The starting design is a 76-residue minibinder that lays two helices against the helicase ATP-binding domain of Dicer-like protein 2 from Emericella nidulans.

Target: MFEASLKGNIIVVMGTGSGKTQIALLRIIHELENSDGKLIWFLAPTVPLCLQQHRVISQHIPAVKSRTLLGSDKVELWTEQAVWDAVLEGLQVIVSTPAVLHDAMTHGFVRISRLGLLIFDEAHHCIRKHPTNMIMRNFYHPALQEYGPGAVPRILGLTASAGSSREGLQTIEMNLNSVC

Starting binder: SKEEIYQALLKEFVALVLEKYSLDMMAFELQQLLDAGEADDPELTKETVKTLKKMIKVVQKKMFIVVNQYNEVNRQ

In silico complex, binder last:
């Protein structure tokens, strides 16, 4: 699975346990070693999961400069580019909910081209009007179409759910520009 | 000068963001110990978590004040 994540955008479907997390950690380490200075952004669906995933990343990659960005940080009041640039300065990995990243991108403070790797925890949520799909539909896919693969991050999806149908899975794969 | 006030407010805001992050992580770690039944003194640990959450609210209030001041200086 990790090797496949290097060759293309994938969705890792594995039951609850350490397997998915280990693949994500290996992929993050590889990105940090081969990065051209672009950010790694890890999306978790809830604040407690953001805190947990950030703890796991920090414990396994002690040298990484990582931080959570939470709605309780009053992100909606960060209405100047200089504020965003100052807060993000020196960070390599950011962990947030999808809504936080989507809002930052909608206001133009975080451009999709600034990201090298985008990781979706609970990737099966990436459908319809969910903030994960809004990121992909409004920012990822337009940039990919207009500027090509170098303008968008690599994608890694993580889910325990195979989905309910083949059509549902194909929709998620298209939305995340990924394959299971 | 105006530029110096501006940079001081921005630096203060970033420091508050970092303080909140530290408090969030401390509260999270202590809550993890409580949930696992591994806290040496569960009652003291619960009280410490309450105190950390109060401190987080104070920092959030300071963040709101500072960022509004920064935005007002910038909007001339």
């Amino acid at each position: 699975m990790f090797e496949a994540s290097l060759k293309g955008n994938i969705i890792v479907v594995m039951g609850t346990g350490s397997g998915k997390t280990q693949i994500a950690l290996l992929r993050i380490i590889h990105e940090l070693e081969n990065s051209d200075g672009k950010l790694i952004w890890f999306l978790a669906p809830t604040v407690p999961l953001c805190l947990q995933q950030h703890r796991v990343i920090s414990q396994h990659i002690p040298a990484v400069k990582s931080r959570t960005l939470l709605g309780s940080d009053k992100v909606e009041l960060w209405t100047e580019q200089a504020v965003w640039d100052a807060v993000l300065e020196g960070l390599q990995v950011i962990v947030s909910t999808p809504a936080v990243l989507h809002d930052a991108m909608t206001h133009g403070f975080v451009r999709i081209s600034r990201l090298g790797l985008l990781i979706f925890d609970e990737a099966h949520h990436c459908i319809r009007k969910h903030p994960t799909n809004m990121i992909m539909r409004n920012f990822y896919h337009p940039a990919l179409q207009e500027y090509g693969p170098g303008a968008v991050p690599r994608i890694l999806g993580l889910t325990a759910s195979a989905g309910s149908s083949r059509e549902g899975l194909q929709t998620i794969e298209m939305n995340l520009n990924s394959v299971c | 000068s105006k530029e110096e006030i501006y940079q001081a407010l921005l630096k203060e805001f970033v420091a508050l963001v970092l303080e909140k992050y530290s408090l969030d992580m401390m509260a999270f770690e202590l809550q993890q110990l409580l949930d696992a039944g591994e806290a040496d003194d569960p009652e003291l640990t619960k009280e410490t978590v309450k105190t950390l959450k109060k401190m987080i609210k104070v920092v959030q209030k300071k963040m709101f004040i500072v960022v509004n001041q920064y935005n007002e200086v910038n909007r001339q």

On the binder's first helix, Leu10, Phe13, Val14 and Val17 cover a hydrophobic patch made of target Trp78, Val83, Ala86 and Val87. The middle of that helix passes target His54, Arg67, Ser72 and Asp73, and its far end reaches target Leu51, Gln52 and Arg55. The second helix runs past target Asp73, Leu77 and Glu80.

All structures and outcomes here are computed predictions judged at the interface, not measurements. Each variant is compared with the template, meaning the best design so far, and edits always refer to the binder.

F28S replaces a phenylalanine that rests against target Leu51, Gln52 and Arg55. The edit is predicted to be very harmful. The binder can no longer be placed reliably, probably because a small polar serine cannot cover the surface the ring did.

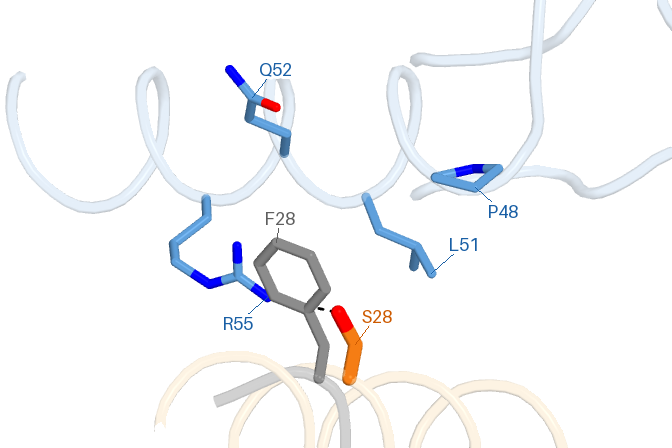
F28S is shown with the old side chain in gray, the new one in orange, and target Pro48, Leu51, Gln52 and Arg55 in blue. The close-ups each come from a single predicted structure, whose polar contacts are dashed; a bond that most other predictions lack is treated as absent in the text.

L10E puts glutamate in place of a leucine that touches target Val83 and Ala86. This variant is far inferior by the score and has no trustworthy docked structure. A likely cause is the cost of burying a charge against nonpolar side chains.

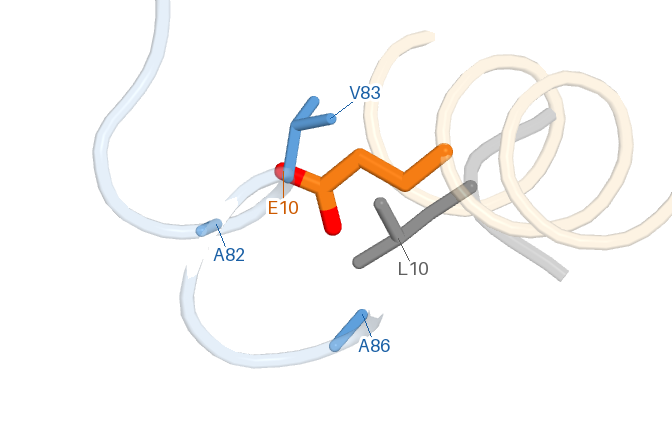
L10E appears beside target Ala82, Val83 and Ala86.

N71G removes a second-helix side chain that only grazes target Leu77, Thr79 and Glu80. It is predicted to be harmful. Glycine makes no lasting contact, and the first helix shifts its grip. Binder Phe13 gains target Leu77, and binder Lys20 and Tyr21 gain hydrogen bonds to the target backbone, but packing on target Arg67, Ala86 and Val87 thins. Glycine's flexibility may loosen the helix.

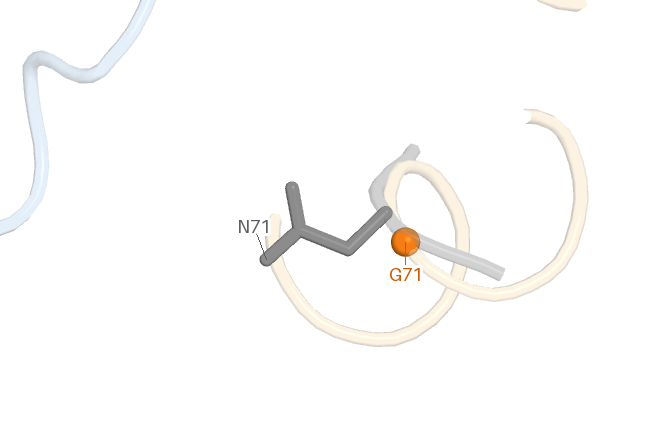
N71G is shown with the old binder laid onto the new pose and no target residue near enough to draw.

N71T exchanges the same lightly touching asparagine for threonine. The result is inferior by the score. Threonine finds no steady partner, while binder Leu10, Leu18 and Met25 lose target Ala86, Arg67 and His54, respectively. Both replacements may disturb how the helices sit, though the local contacts do not show how.

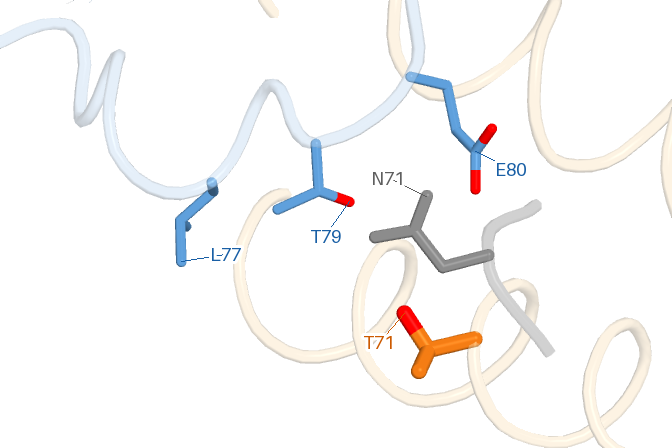
N71T is drawn with target Leu77, Thr79 and Glu80.

F28M trades the ring lying on target Leu51, Gln52 and Arg55 for a flexible nonpolar chain. It is predicted to be very harmful, and the binder's placement becomes uncertain. Hydrophobicity alone seems insufficient here, so the ring's flat, rigid shape probably matters.

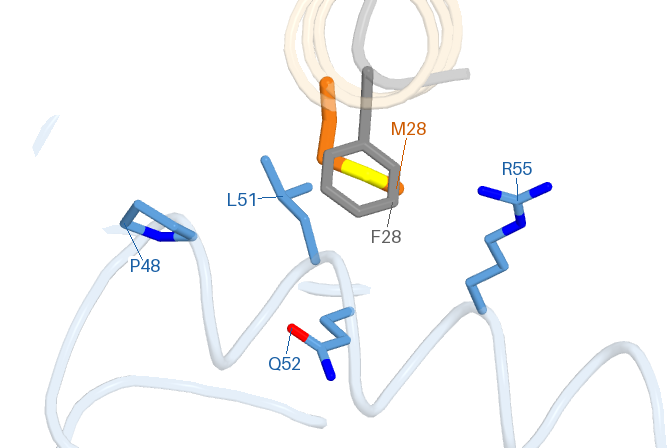
F28M appears among target Pro48, Leu51, Gln52 and Arg55.

F28L+Q32D changes that ring along with a glutamine that brushes target Gln52 and Arg55. The pair is inferior by the score. Binder Leu28 reaches only target Leu51, and binder Asp32 forms a salt bridge with target Arg55. Reduced packing plausibly explains the decline. It is milder than with serine or methionine, but either edit could account for that.

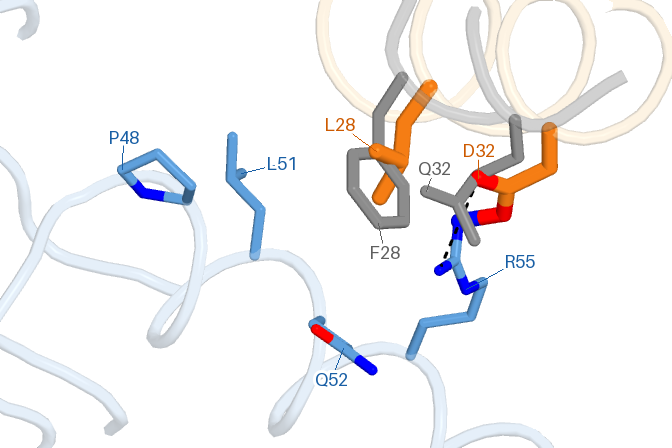
F28L+Q32D is shown with target Pro48, Leu51, Gln52 and Arg55.

E29A trims a glutamate that lies against target Arg55 and forms a salt bridge with it. This is predicted to be harmful. Alanine hardly reaches the arginine, and a new hydrogen bond to it from binder Gln32 apparently does not make up for the loss.

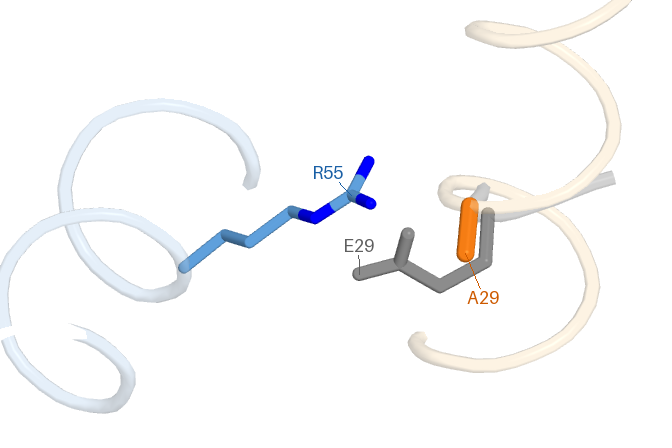
E29A is drawn next to target Arg55.

F28M+Q60T again replaces the ring on target Leu51, Gln52 and Arg55, and also shortens a glutamine that hydrogen-bonds to the backbone of target Ser72. The variant is far inferior by the score, with no dependable binding geometry. F28M does that alone, so little can be learned about Q60T.

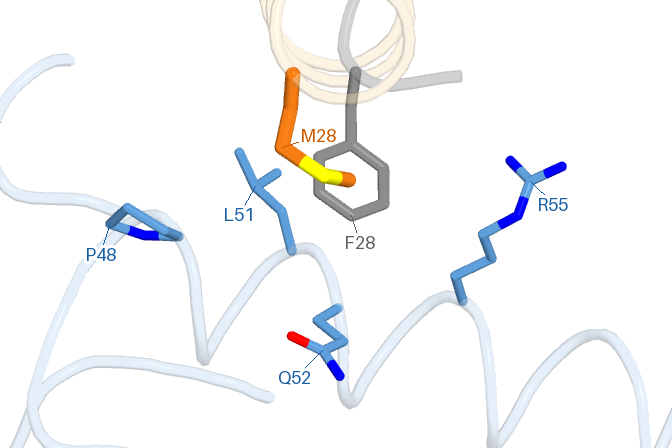
The F28M edit of this pair appears with target Pro48, Leu51, Gln52 and Arg55.

F64H+V67E alters second-helix residues that both press on target Leu77. Together they are predicted to be very harmful. No reliable complex emerges, which suggests that this leucine needs nonpolar neighbors, although the effects of the edits cannot be separated.

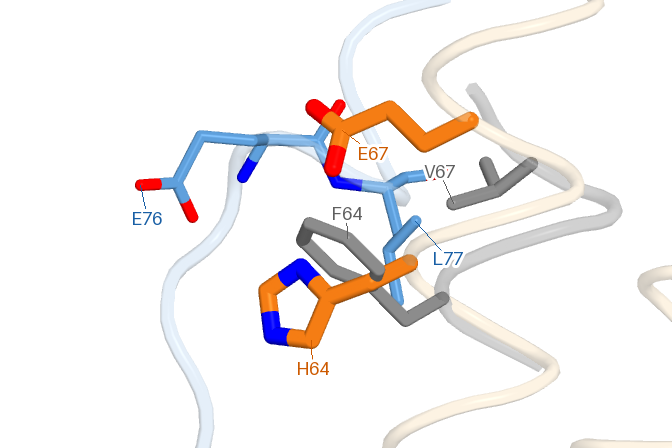
F64H+V67E is shown near target Glu76 and Leu77.

Y21E replaces a tyrosine that hydrogen-bonds to target His54 and leans on both it and target Arg67. The edit is predicted to be very helpful, and this variant becomes the template. Glutamate keeps the hydrogen bond and the arginine contact, adding a salt bridge to target Arg67 and a hydrogen bond to the backbone of target Thr68. A carboxylate seems well matched to this positive, donor-rich spot. Farther along, binder Met25 gains target Leu51, binder Phe28 trades target Arg55 for Pro48, and binder Gln32 hydrogen-bonds to target Arg55.

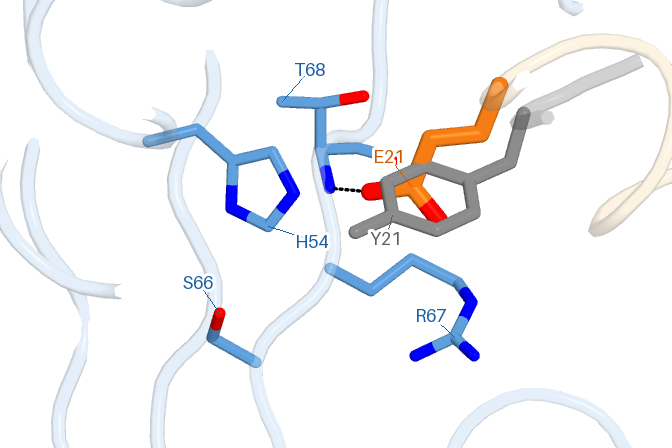
Y21E is drawn with target His54, Ser66, Arg67 and Thr68.

D24F, made on the Y21E template, replaces an aspartate that sits near the like charge of target Asp73. It is far inferior by the score. The ring reaches target Leu51 and Leu70, but binder Val14 and Val17 come off target Val87, and binder Lys20 loses its hydrogen bond to target Ser72. The added bulk may lever the helix out of position, outweighing any relief from repulsion.

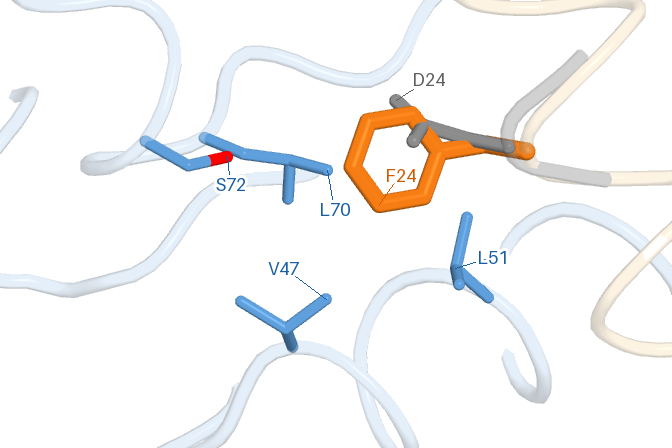
D24F appears with target Val47, Leu51, Leu70 and Ser72.

E29P+Y70L changes the glutamate paired with target Arg55 and a tyrosine resting on target Glu80 and Val83. The combination is predicted to be harmless but brings no gain, so the template stays. Binder Pro29 still lies against the arginine, without a salt bridge, and binder Leu70 only skims target Val83. Binder Val67 loses that valine, while binder Tyr6 gains target Ala82. Proline may preserve packing that alanine could not, or the edits may offset each other.

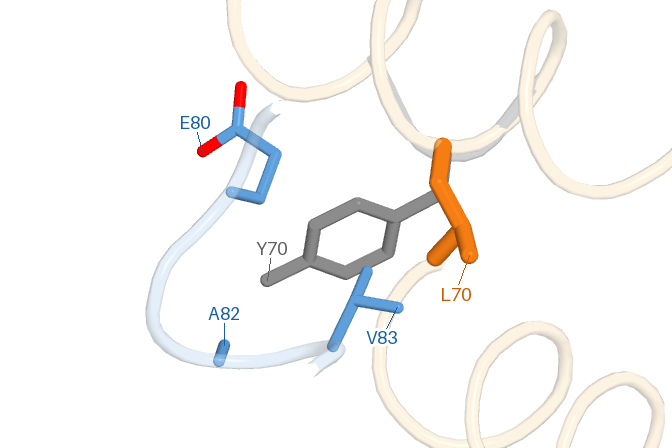
The Y70L edit is shown with target Glu80, Ala82 and Val83.

N74A replaces an asparagine that hydrogen-bonds to target Glu80. The variant is superior by the score, so N74A joins Y21E in the template. Alanine sits against the same glutamate, and binder Tyr70 extends its contact to target Ala82. An exposed hydrogen bond is often worth little, and alanine's preference for helices may count for more.

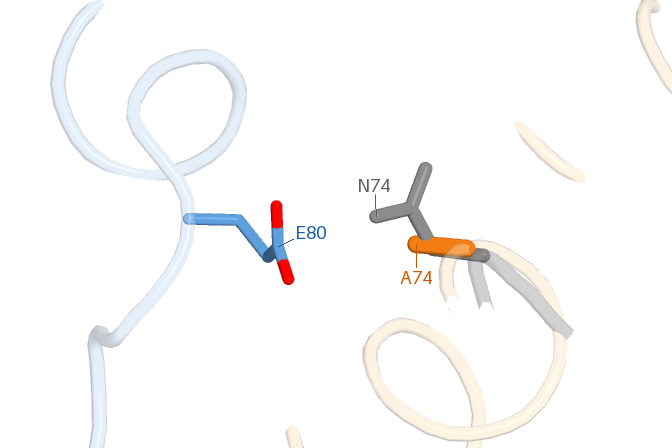
N74A is drawn beside target Glu80.

L18T+Y70I changes a leucine touching target Arg67 and the tyrosine that now covers target Glu80, Ala82 and Val83. The pair is predicted to be helpful, and both edits enter the template. Binder Thr18 hydrogen-bonds to target Arg67, while binder Ile70 keeps only target Val83. Binder Tyr6 and Val17 gain target Ala82 and Arg67, respectively, and binder Glu21 lets go of target His54. Another polar partner for the arginine could explain the gain, but neither edit is tested alone.

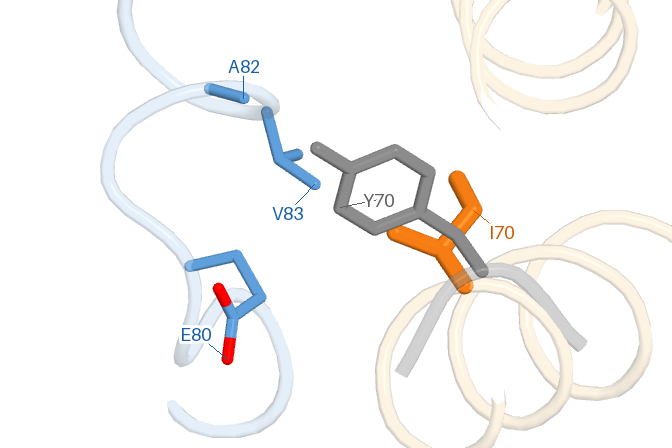
The Y70I edit appears with target Glu80, Ala82 and Val83.

F13M swaps out a ring nestled against target Trp78, Val83 and Val87. It comes out about level by the score and is not kept. Methionine retains only the tryptophan contact, and the contacts do not explain why that loss costs so little.

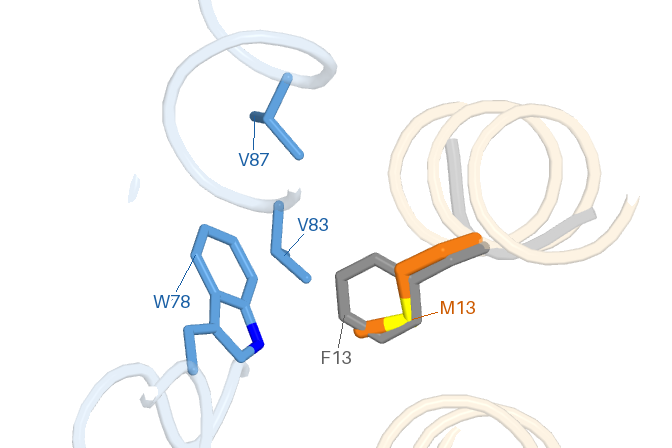
F13M is shown with target Trp78, Val83 and Val87.

N71I replaces an asparagine that, in the current template, hydrogen-bonds to target Thr79. It is predicted to be harmless, with no benefit to carry forward. Isoleucine lightly brushes target Leu77, Thr79 and Glu80, and binder Val67 loses target Leu77. The hydrogen bond therefore looks dispensable. Glycine and threonine were tried on a different template, so their poorer showing may reflect either the side chain or its surroundings.

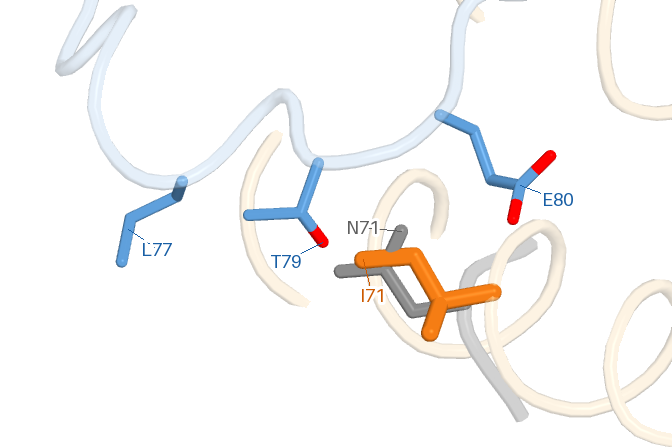
N71I is drawn near target Leu77, Thr79 and Glu80.

I70V shortens the isoleucine that contacts target Val83. The score is essentially unchanged, and the template keeps isoleucine. Valine makes only glancing contact with target Glu80 and Val83, suggesting that close packing here contributes little.

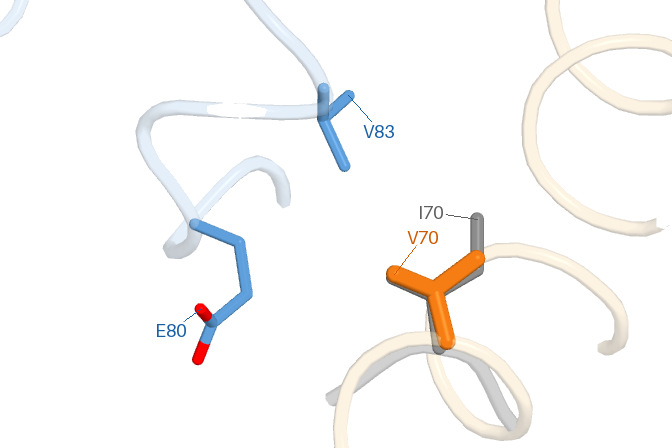
I70V appears beside target Glu80 and Val83.

The best design overall is L18T+Y21E+Y70I+N74A. It is far superior to the start by the score, and its interface is predicted with confidence.

Final binder: SKEEIYQALLKEFVALVTEKESLDMMAFELQQLLDAGEADDPELTKETVKTLKKMIKVVQKKMFIVVNQINEVARQ

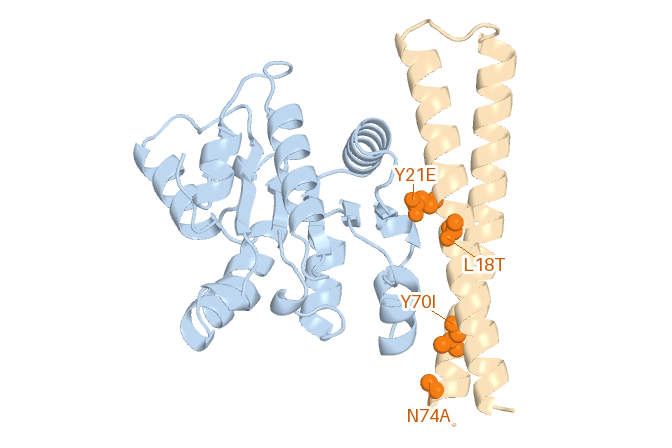
The whole final complex is shown with the target in pale blue, the binder in pale orange, and side chains that differ from the start as orange spheres.

The predictions favor a binder with nonpolar anchors flanking a polar center. The anchors are phenylalanine at binder position 28, against target Pro48, Leu51 and Gln52, and a hydrophobic residue such as leucine at position 10, against target Val83 and Ala86. Binder Phe64 and Val67, tested only together, supply a nonpolar cover for target Leu77. In the center, the clearest gain comes from glutamate at binder position 21, facing target Arg67. Threonine at 18 is favored in combination with isoleucine at 70, alanine beats asparagine at 74, and glutamate beats alanine at 29, beside target Arg55.

Binder position 13 tolerates methionine, 70 tolerates valine, and 71 tolerates isoleucine. The predictions argue against replacing the ring at 28 with a smaller or more flexible side chain, putting charge into the nonpolar anchors, adding a bulky ring at 24, and, at least in the starting design, using glycine or threonine at 71.